Learning What a Bacteroidota GNAT-Family Protein Asks of a Binder

The target is a GNAT-family acetyltransferase protein from Bacteroidota. The binder is a 64-residue minibinder.

Target sequence: MEIKKLEKLNNNPSLDWGMNGYTTDKILAVSAVEFSGSFEFILKEKSIPYTKIWKTSSDEIRELNEIIEKGHSFGVFEEEKLLGWIICEHRTWNNSFYIENILISENLRRQGAGAQLIKNAVREARSLKCRIIELETQNTNYPAIQFYRRLGFSITGLNTRLYENTDETAVFMTLDL
Starting binder sequence: MEELRVEITRLDEDNYLIELIYISDKIVITERDIATKENFDEKLKELKGRLRRAIRRAKNGGRV

The predicted pose of the binder on its target:
């Protein structure tokens, strides 16, 4: 397993990486309580099955390449075959490092590739002197939230109205650098 | 109905704040950056791409 800077892609290898999505038996349920002079958002574990699958398209590659060409993204390789990526963008206005996408082939999952990709992203963000690394996920993506928490990310924001799908709340997670 | 607005605010002699604002009946998304006269076109192109991706995330959920 070798991790190196990702270069512009000619095709979408992720079509061969298996499921682009997640299945979980637990979510972070979000509630909001508002009363005179006070606002509270509570995220609480709830045992409920949830499945989300994203459809992959050729237009996705063009959009990912717009970010990849900036030179801050990484791929994981075996025998010169690209089996996963972390797509990252430096956002200069607030000096942050943003994770646009992370995806790993099913055949390589549970071998630490995700943590290694994040380590490379952290190194890149520090070399750019970014304040933070930031990402956006769903409250229903409990596996991803736990993965990032184990790597030192914290939940730093919510948006209950960002997504058209009302079953999901946007959860923003941040690593201080 | 969908609306796209571009707002440009001069911050000082050399710097501008660019805000691209997508407005629909369901959501509002803003992408912003600071640009100089010299890099204005590059920043605007970058912001258009960023907004397009943010709109897609709002419709499909983020994949992180």
């Amino acid at each position: 397993m070798e991790i190196k800077k990702l270069e512009k892609l000619n095709n979408n290898p992720s079509l061969d990486w298996g499921m682009n999505g997640y299945t979980t038996d637990k979510i972070l349920a979000v509630s909001a309580v508002e009363f005179s002079g006070s606002f509270e958002f509570i995220l609480k574990e709830k045992s409920i099955p949830y499945t989300k699958i994203w459809k992959t398209s050729s237009d996705e590659i063009r959009e990912l390449n717009e970010i990849i060409e900036k030179g801050h993204s990484f791929g994981v390789f075996e025998e010169e075959k690209l089996l996963g990526w972390i797509i990252c963008e430096h956002r200069t206005w607030n000096n942050s490092f943003y994770i646009e996408n992370i995806l790993i082939s099913e055949n390589l999952r549970r071998q630490g590739a995700g943590a290694q990709l994040i380590k490379n992203a952290v190194r890149e963000a520090r070399s750019l002197k970014c304040r933070i690394i930031e990402l956006e996920t769903q409250n229903t993506n409990y596996p991803a939230i736990q993965f990032y928490r184990r790597l030192g990310f914290s939940i730093t924001g919510l948006n209950t109205r960002l997504y058209e799908n009302t079953d999901e709340t946007a959860v923003f997670m941040t690593l201080d650098l | 109905m969908e609306e796209l607005r571009v707002e440009i605010t001069r911050l000082d002699e050399d710097n501008y704040l660019i805000e691209l604002i997508y407005i629909s009946d369901k959501i509002v998304i803003t992408e912003r950056d600071i640009a100089t006269k010299e890099n204005f076109d590059e920043k605007l192109k970058e912001l258009k791409g960023r907004l397009r991706r943010a709109i897609r995330r709002a419709k499909n959920g983020g994949r992180v």

Where do the two meet? On the target, one helix offers a row of acids, Asp59, Glu60, Glu63 and Glu66, with Lys70 further along. Beside it lie strand residues Glu89, Arg91, Tyr98 to Ile102, and Glu136 to Gln138. Loops add Trp54, Trp93 and Arg161 to Glu164. The starting binder faces this surface with a long helix rich in arginine, followed by a short tail, residues 61 to 64.

Structures and outcomes alike are computed, by comparing a prediction model's interface scores; nothing here is measured. Each variant is compared with the current lead, the best design so far.

1. Is binding lost with Gly62 to Pro and Arg63 to Lys, both in the binder's tail?
Result: No, the prediction is a gain, and both edits carry forward. Gly62 makes only a backbone hydrogen bond to target Gln138. Pro62 keeps it and also packs against Glu136, Thr137 and Tyr163. Lys63 preserves Arg63's salt bridge with Glu60 and its packing on Trp54. The added packing at 62 may help, though the edits are not separated.

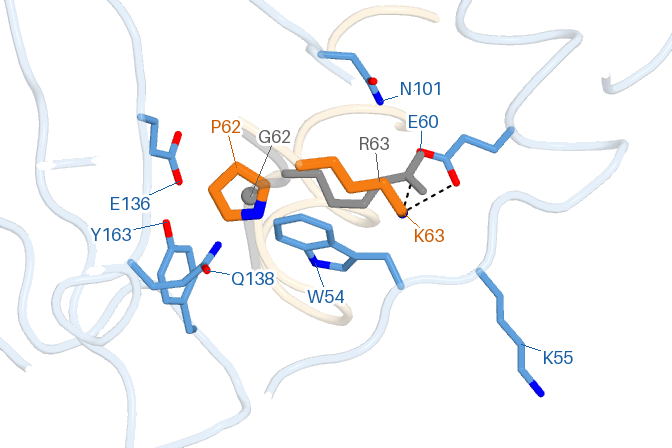
Close-up of Arg63 to Lys and Gly62 to Pro, old side chains gray, new ones orange and target residues blue, including Trp54, Glu60, Glu136 and Tyr163. Dashes in these pictures mark polar contacts in a single prediction; only those that persist from model to model count as bonds in the text.

2. Does combining Lys26 to Arg, Arg56 to Tyr, Arg57 to Gln and Lys63 to Tyr leave binding unchanged?
Result: No, predicted binding goes down, and the current lead stays. Arg26 gains a hydrogen bond to the backbone of target Tyr163, and Tyr63 gains two, to Lys55 and Thr56. But salt bridges disappear: 56 with Glu63, 57 with Glu100 and Glu136, 63 with Glu60. Losing three positive charges opposite acids is a likely reason.

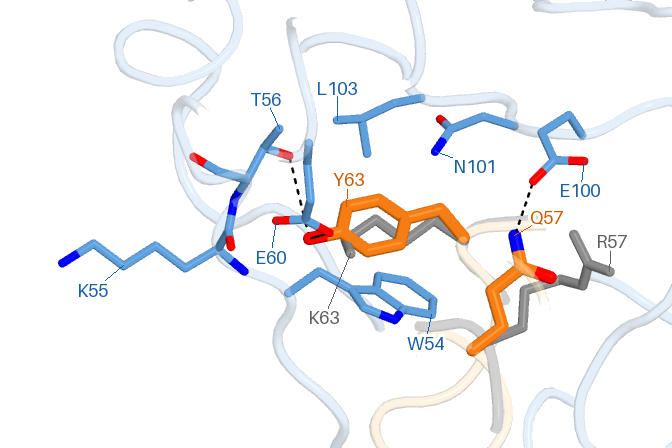
Close-up of Lys63 to Tyr and Arg57 to Gln, with target residues including Trp54, Lys55, Glu60 and Glu100.

3. Would Glu46 to Ser, Arg57 to Glu, Lys59 to Arg and Val64 to His make the binder better?
Result: Probably not; it looks far worse, and the lead is kept. The model no longer places the binder reliably, so only the old contacts can be read. In the lead, Glu46 pairs with target Lys70, Arg57 with Glu100 and Glu136, and Lys59 with Glu164, while Val64 packs on Ile102, Leu135 and Tyr148. Glu57 would put a negative charge near two acids, a plausible source of trouble.

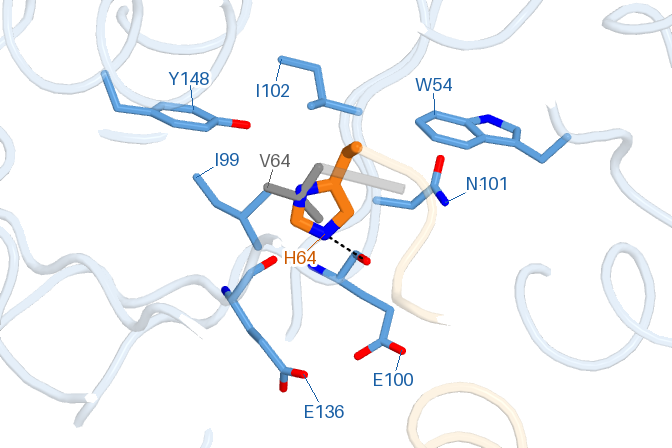
Close-up of Val64 to His, with target residues including Trp54, Ile102, Glu136 and Tyr148.

4. Is binding lost with Arg52 to Phe, Arg56 to Asn and Lys63 to Leu?
Result: Yes, a large decline is predicted, and the lead remains. Again the variant has no dependable placement. In the lead, these residues form salt bridges with target Glu66, Glu63 and Glu60 respectively. None of the replacements carries a charge, so the acidic helix probably loses three partners at once.

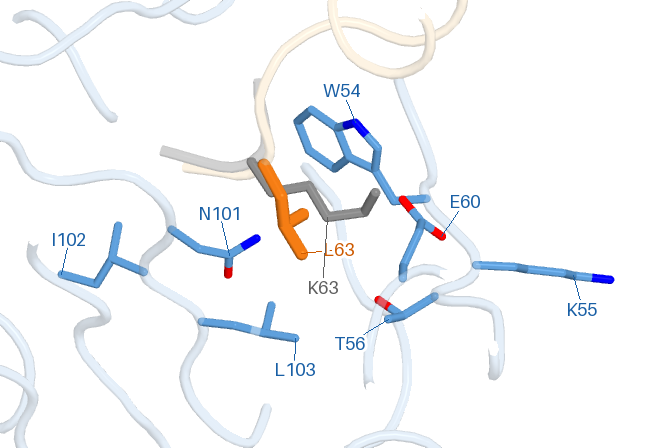
Close-up of Lys63 to Leu, with target residues including Trp54, Lys55, Glu60 and Ile102.

5. Does the set Lys26 to Arg, Arg32 to Val, Glu46 to Asp and Val64 to Thr leave binding unchanged?
Result: No, predicted binding goes up, and all four edits carry forward. Arg26 gains hydrogen bonds to the backbone of target Arg161 and Tyr163. Val32, on a strand, packs on Trp93, where Arg32 had no steady contact. Asp46 keeps the salt bridge with Lys70. Thr64 gives up packing on Leu135 and Tyr148, but its side chain hydrogen-bonds to Thr137 and to the backbone of Glu136. New polar contacts may explain the gain, without showing which edit matters most.

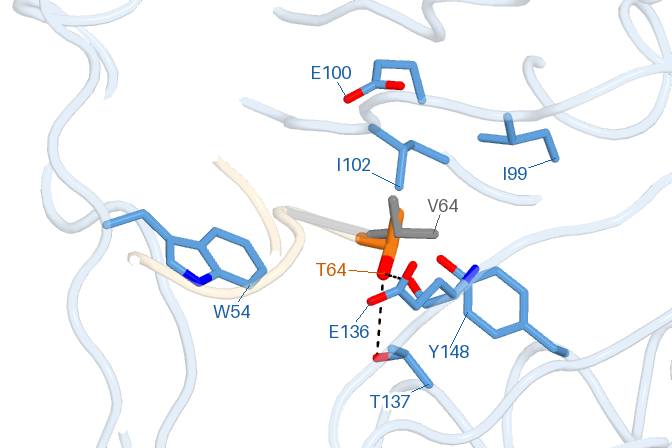
Close-up of Val64 to Thr, with target residues including Ile102, Glu136, Thr137 and Tyr148.

6. Would Asp14 to Lys, Glu42 to Gln and Lys59 to Arg make the binder better?
Result: Probably not; it looks about the same, and the lead is unchanged. Residue 14, in a loop, has no steady target contact either way. Gln42, on the helix, loses Glu42's salt bridge with target Lys70, while Arg59 adds one with Glu164. One charge pair lost and another gained may roughly cancel.

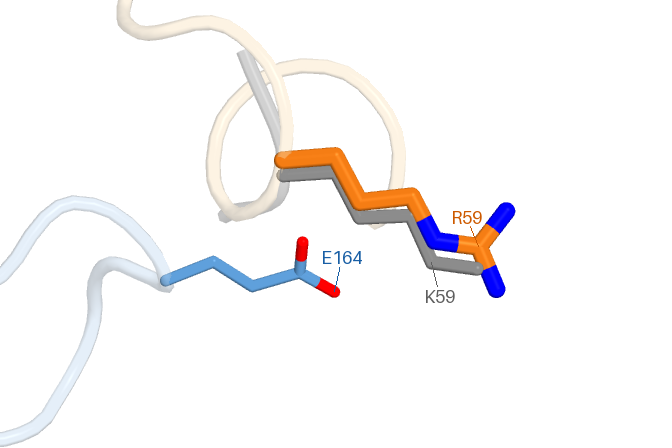
Close-up of Lys59 to Arg beside target Glu164.

7. Is binding lost with Arg26 to Lys, Gly49 to Arg and Thr64 to Val?
Result: Yes, a large decline is predicted, and the lead holds. Arg49 does gain a salt bridge with target Glu66. Lys26, however, loses the hydrogen bonds to the backbone of Arg161 and Tyr163, and Val64 loses the side-chain ones to Glu136 and Thr137 while regaining packing on Leu135 and Tyr148. The lost polar contacts may outweigh the new ones, but the edits cannot be ranked.

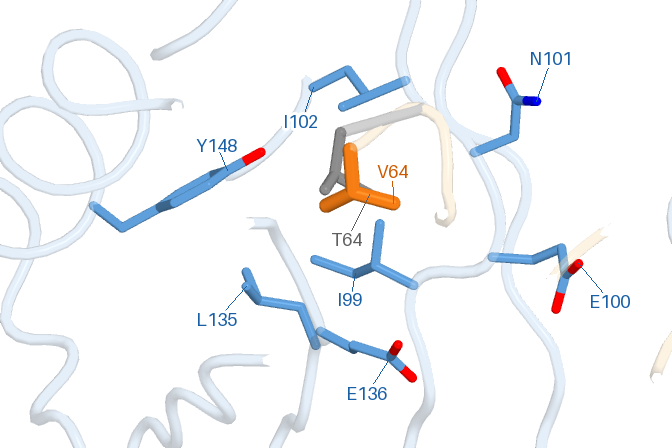
Close-up of Thr64 to Val, with target residues including Ile102, Leu135, Glu136 and Tyr148.

8. Does combining Glu31 to Leu, Arg56 to His and Thr64 to Glu leave binding unchanged?
Result: No, predicted binding goes down sharply, and the lead stays. No trustworthy arrangement emerges for the variant. Glu31 had little contact with target Arg91, but Arg56 paired with Glu63, and Thr64 hydrogen-bonded to Thr137 and the backbone of Glu136. A negative Glu64 close to Glu136 may be unwelcome.

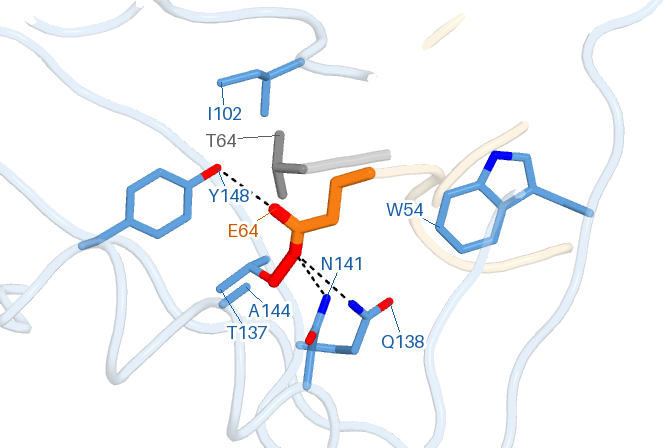
Close-up of Thr64 to Glu, with target residues including Ile102, Thr137, Asn141 and Tyr148.

9. Would Arg56 to Lys and Lys59 to Phe make the binder better?
Result: Probably not; it looks worse, so the lead is retained. Lys56 still pairs with target Glu63 and adds Asp59, but no longer packs on Glu60. Phe59 still packs on Glu164. Phe59 removes a positive charge beside that acid, which may contribute; the contacts alone do not settle it.

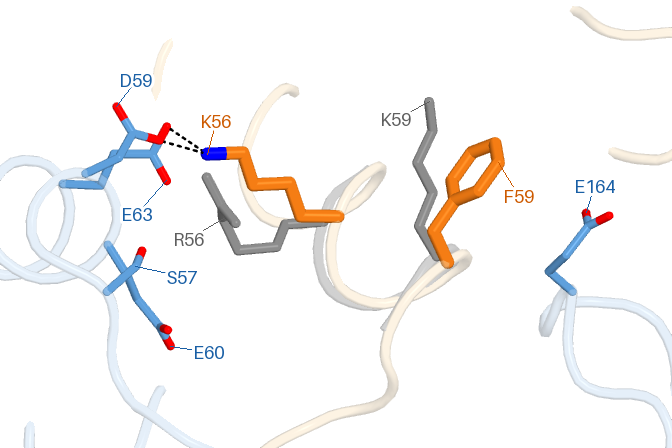
Close-up of Arg56 to Lys and Lys59 to Phe, with target residues including Asp59, Glu60, Glu63 and Glu164.

10. Is binding lost with Glu42 to Gln and Lys59 to Arg, now without the edit at 14?
Result: No, it is predicted to be about the same, and the lead does not change. Gln42 again gives up the salt bridge with target Lys70, and Arg59 again gains one with Glu164. The same offset is the likely reading, and Lys14 appears to have mattered little in the earlier trio.

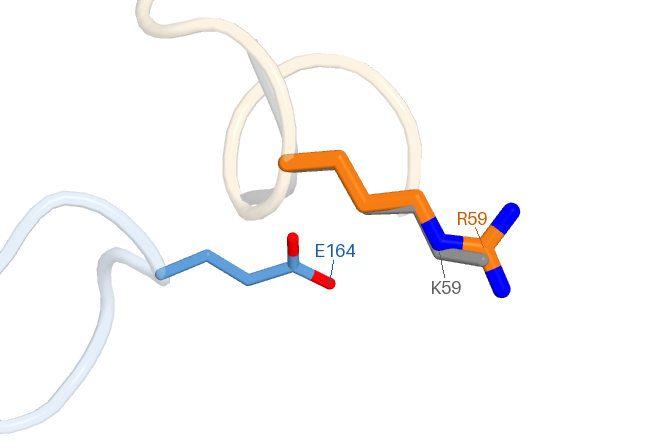
Close-up of Lys59 to Arg, with target Glu164 drawn.

11. Does the set Ile27 to Leu, Glu42 to Ala, Asp46 to Tyr and Gly49 to Glu leave binding unchanged?
Result: No, predicted binding falls a long way, and the lead stands. The new complex cannot be modelled with confidence. In the lead, Ile27 packs on target Leu162, and Glu42 and Asp46 both pair with Lys70. Ala42 and Tyr46 remove both negative partners of that lysine, a plausible cause.

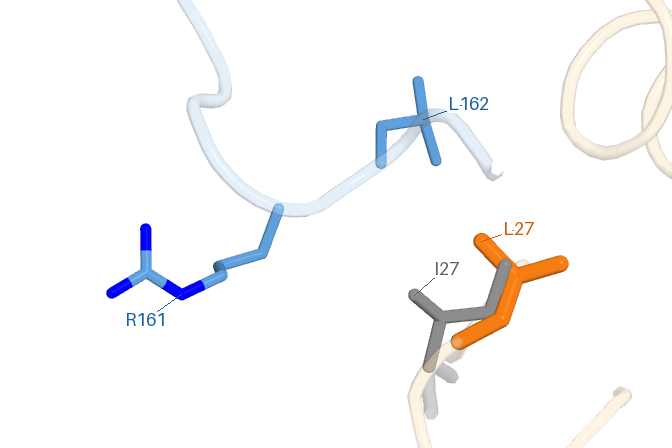
Close-up of Ile27 to Leu, the variant laid onto the earlier design's pose, with target Arg161 and Leu162.

12. Would Arg50 to Phe, Arg53 to Ala, Lys59 to Pro and Thr64 to Ile make the binder better?
Result: Probably not; it looks far worse, and the lead survives. The prediction gives no firm pose to inspect. Arg50 packs on target Arg91 despite their like charges, Lys59 packs on Glu164, and Thr64 hydrogen-bonds to Thr137. Arg53 reaches most widely, packing on Glu63, Ile67 and Glu100 and pairing with Glu66 and Glu89. Small, uncharged Ala53 cannot replace that, which probably hurts.

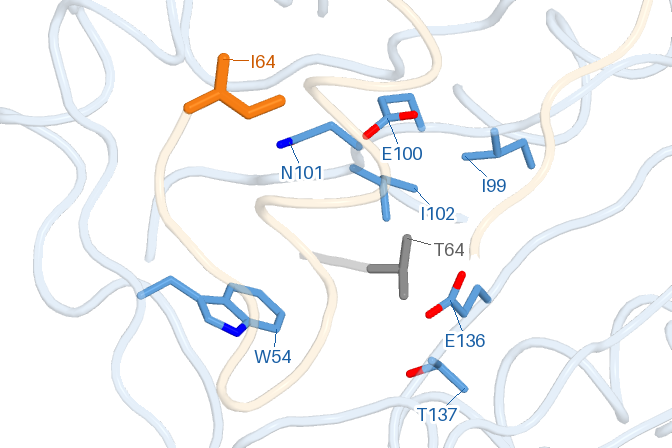
Close-up of Thr64 to Ile, the variant laid onto the earlier design's pose, with target residues including Trp54, Ile102, Glu136 and Thr137.

13. Is binding lost with Arg53 to Lys and Arg56 to Tyr?
Result: Yes, a large decline is predicted, and the lead is kept. The variant's position on the target is uncertain. Lys53 retains the charge that Arg53 directs at target Glu66 and Glu89, but Tyr56 cannot form Arg56's salt bridge with Glu63. That lost charge may matter, though either edit could be responsible.

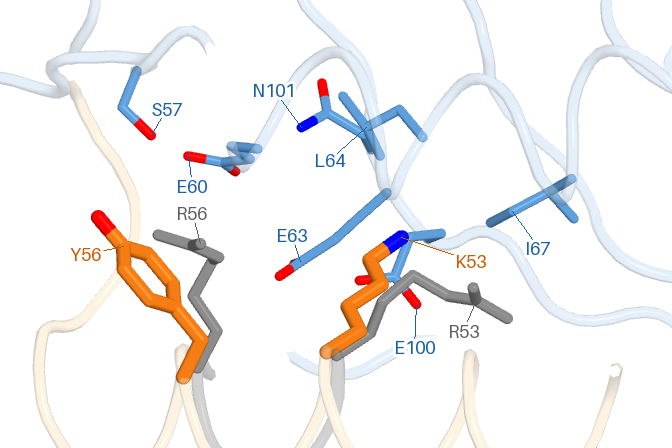
Close-up of Arg53 to Lys and Arg56 to Tyr, the variant laid onto the earlier design's pose, with target residues including Glu60, Glu63, Ile67 and Glu100.

14. Does combining Asp14 to Lys, Asp25 to Pro and Lys59 to Arg leave binding unchanged?
Result: No, predicted binding goes up, and all three edits carry forward. Arg59 keeps its packing on target Glu164 and adds a salt bridge, with Glu42 still paired to Lys70. Having both charge pairs may help. Residues 14 and 25, both in loops, make no steady target contact before or after, so any contribution from them is not visible here.

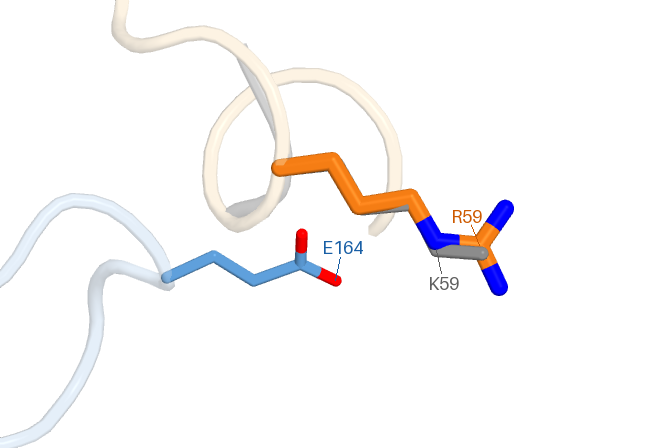
Close-up of Lys59 to Arg at target Glu164.

15. Would Arg50 to Met and Arg59 to Lys make the binder better?
Result: Probably not; it looks worse, and the lead stays. Met50 still packs on target Arg91 and removes a like-charge clash, while Lys59 keeps both the packing and the salt bridge with Glu164. On paper little is lost, so the contacts do not explain the decline.

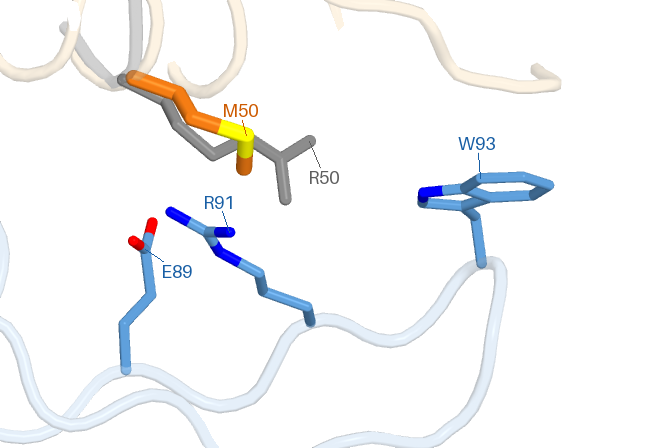
Close-up of Arg50 to Met, with target Glu89, Arg91 and Trp93.

16. Is binding lost with Pro62 to Thr and Lys63 to Phe?
Result: Yes, a large decline is predicted, and the lead remains. Thr62 keeps all of Pro62's listed contacts. Phe63 still packs on target Trp54, but loses the salt bridge with Glu60 and the hydrogen bonds to Lys55 and Ile102. Elsewhere, Arg57 lets go of Tyr98. The missing charge at 63 is a likely factor, though Thr62 is not cleared.

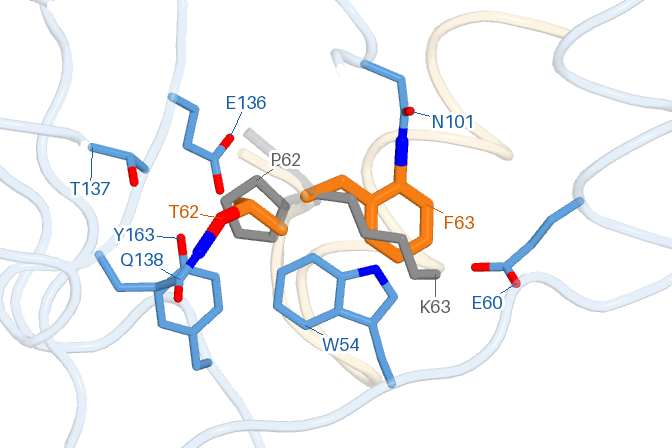
Close-up of Pro62 to Thr and Lys63 to Phe, with target residues including Trp54, Glu60, Thr137 and Tyr163.

17. Does the set Lys43 to Met, Arg50 to Tyr, Arg56 to Gln and Thr64 to Val leave binding unchanged?
Result: No, predicted binding goes down sharply, and the lead holds. The modelled complex is too uncertain to read. The lead's Lys43 hydrogen-bonds to target Thr92, Arg50 packs on Arg91, Arg56 pairs with Glu63, and Thr64 hydrogen-bonds to Thr137. Met43 and Val64 have no side-chain group for such hydrogen bonds, a possible reason.

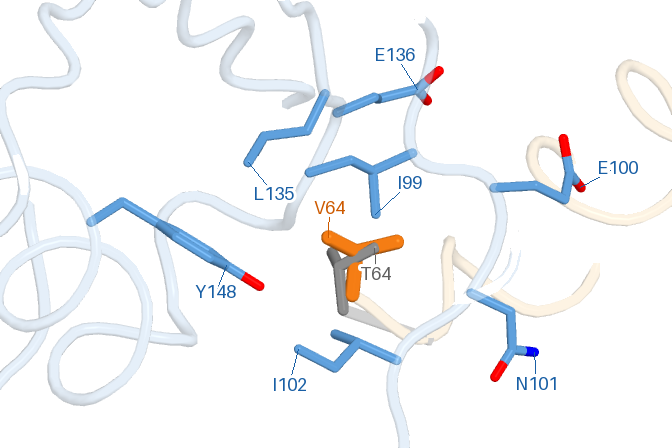
Close-up of Thr64 to Val, with target residues including Ile99, Ile102, Leu135 and Tyr148.

18. Would Arg50 to Lys, Arg52 to Thr and Arg56 to Asn make the binder better?
Result: Probably not; it looks far worse, and the lead is unchanged. Once more, no reliable pose results. Lys50 keeps its charge near target Arg91, but Thr52 and Asn56 cannot form the salt bridges that Arg52 and Arg56 make with Glu66 and Glu63. Those losses are the likelier problem.

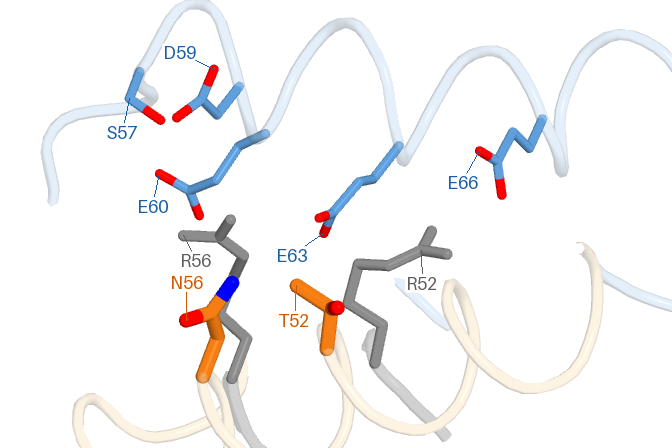
Close-up of Arg56 to Asn and Arg52 to Thr, with target residues including Asp59, Glu60, Glu63 and Glu66.

The overall best is therefore the variant with Lys14, Pro25 and Arg59 added to the earlier gains. It is predicted to bind far better than the start.

Final binder sequence: MEELRVEITRLDEKNYLIELIYISPRIVITEVDIATKENFDEKLKDLKGRLRRAIRRARNGPKT

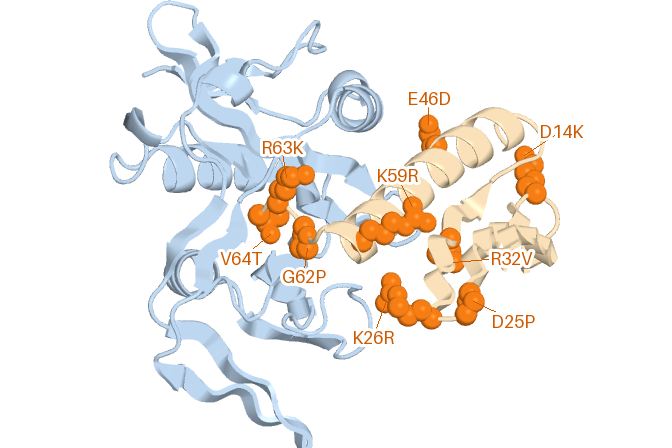
The whole final complex, target pale blue and binder pale orange, with side chains that differ from the start as orange spheres.

What, then, does this target want from a binder? The predictions favor a positively charged helix against its acids: arginine at 52, 53, 56 and 57, facing Glu60, Glu63, Glu66, Glu89, Glu100 and Glu136. Every variant that changes one of these is predicted to be worse, though always alongside other edits. Arg50 is also best left alone, for reasons the contacts do not show.

At the helix's other end, acids at 42 and 46 suit Lys70; Gln42 looks tolerable when Arg59 arrives with it. A positive residue at 59 suits Glu164. In the tail, Pro62 adds packing, Lys63 joins Trp54 and Glu60, and Thr64 offers small, polar contacts to Glu136 and Thr137. Arg26 and Val32 belong to a favored set, but their separate shares are unknown.

What should be avoided? Chiefly, uncharged or acidic side chains facing the target's acids, and greasy replacements at 63. At 64, valine, isoleucine, histidine and glutamate all appear in variants predicted to be far worse, though none was tried alone.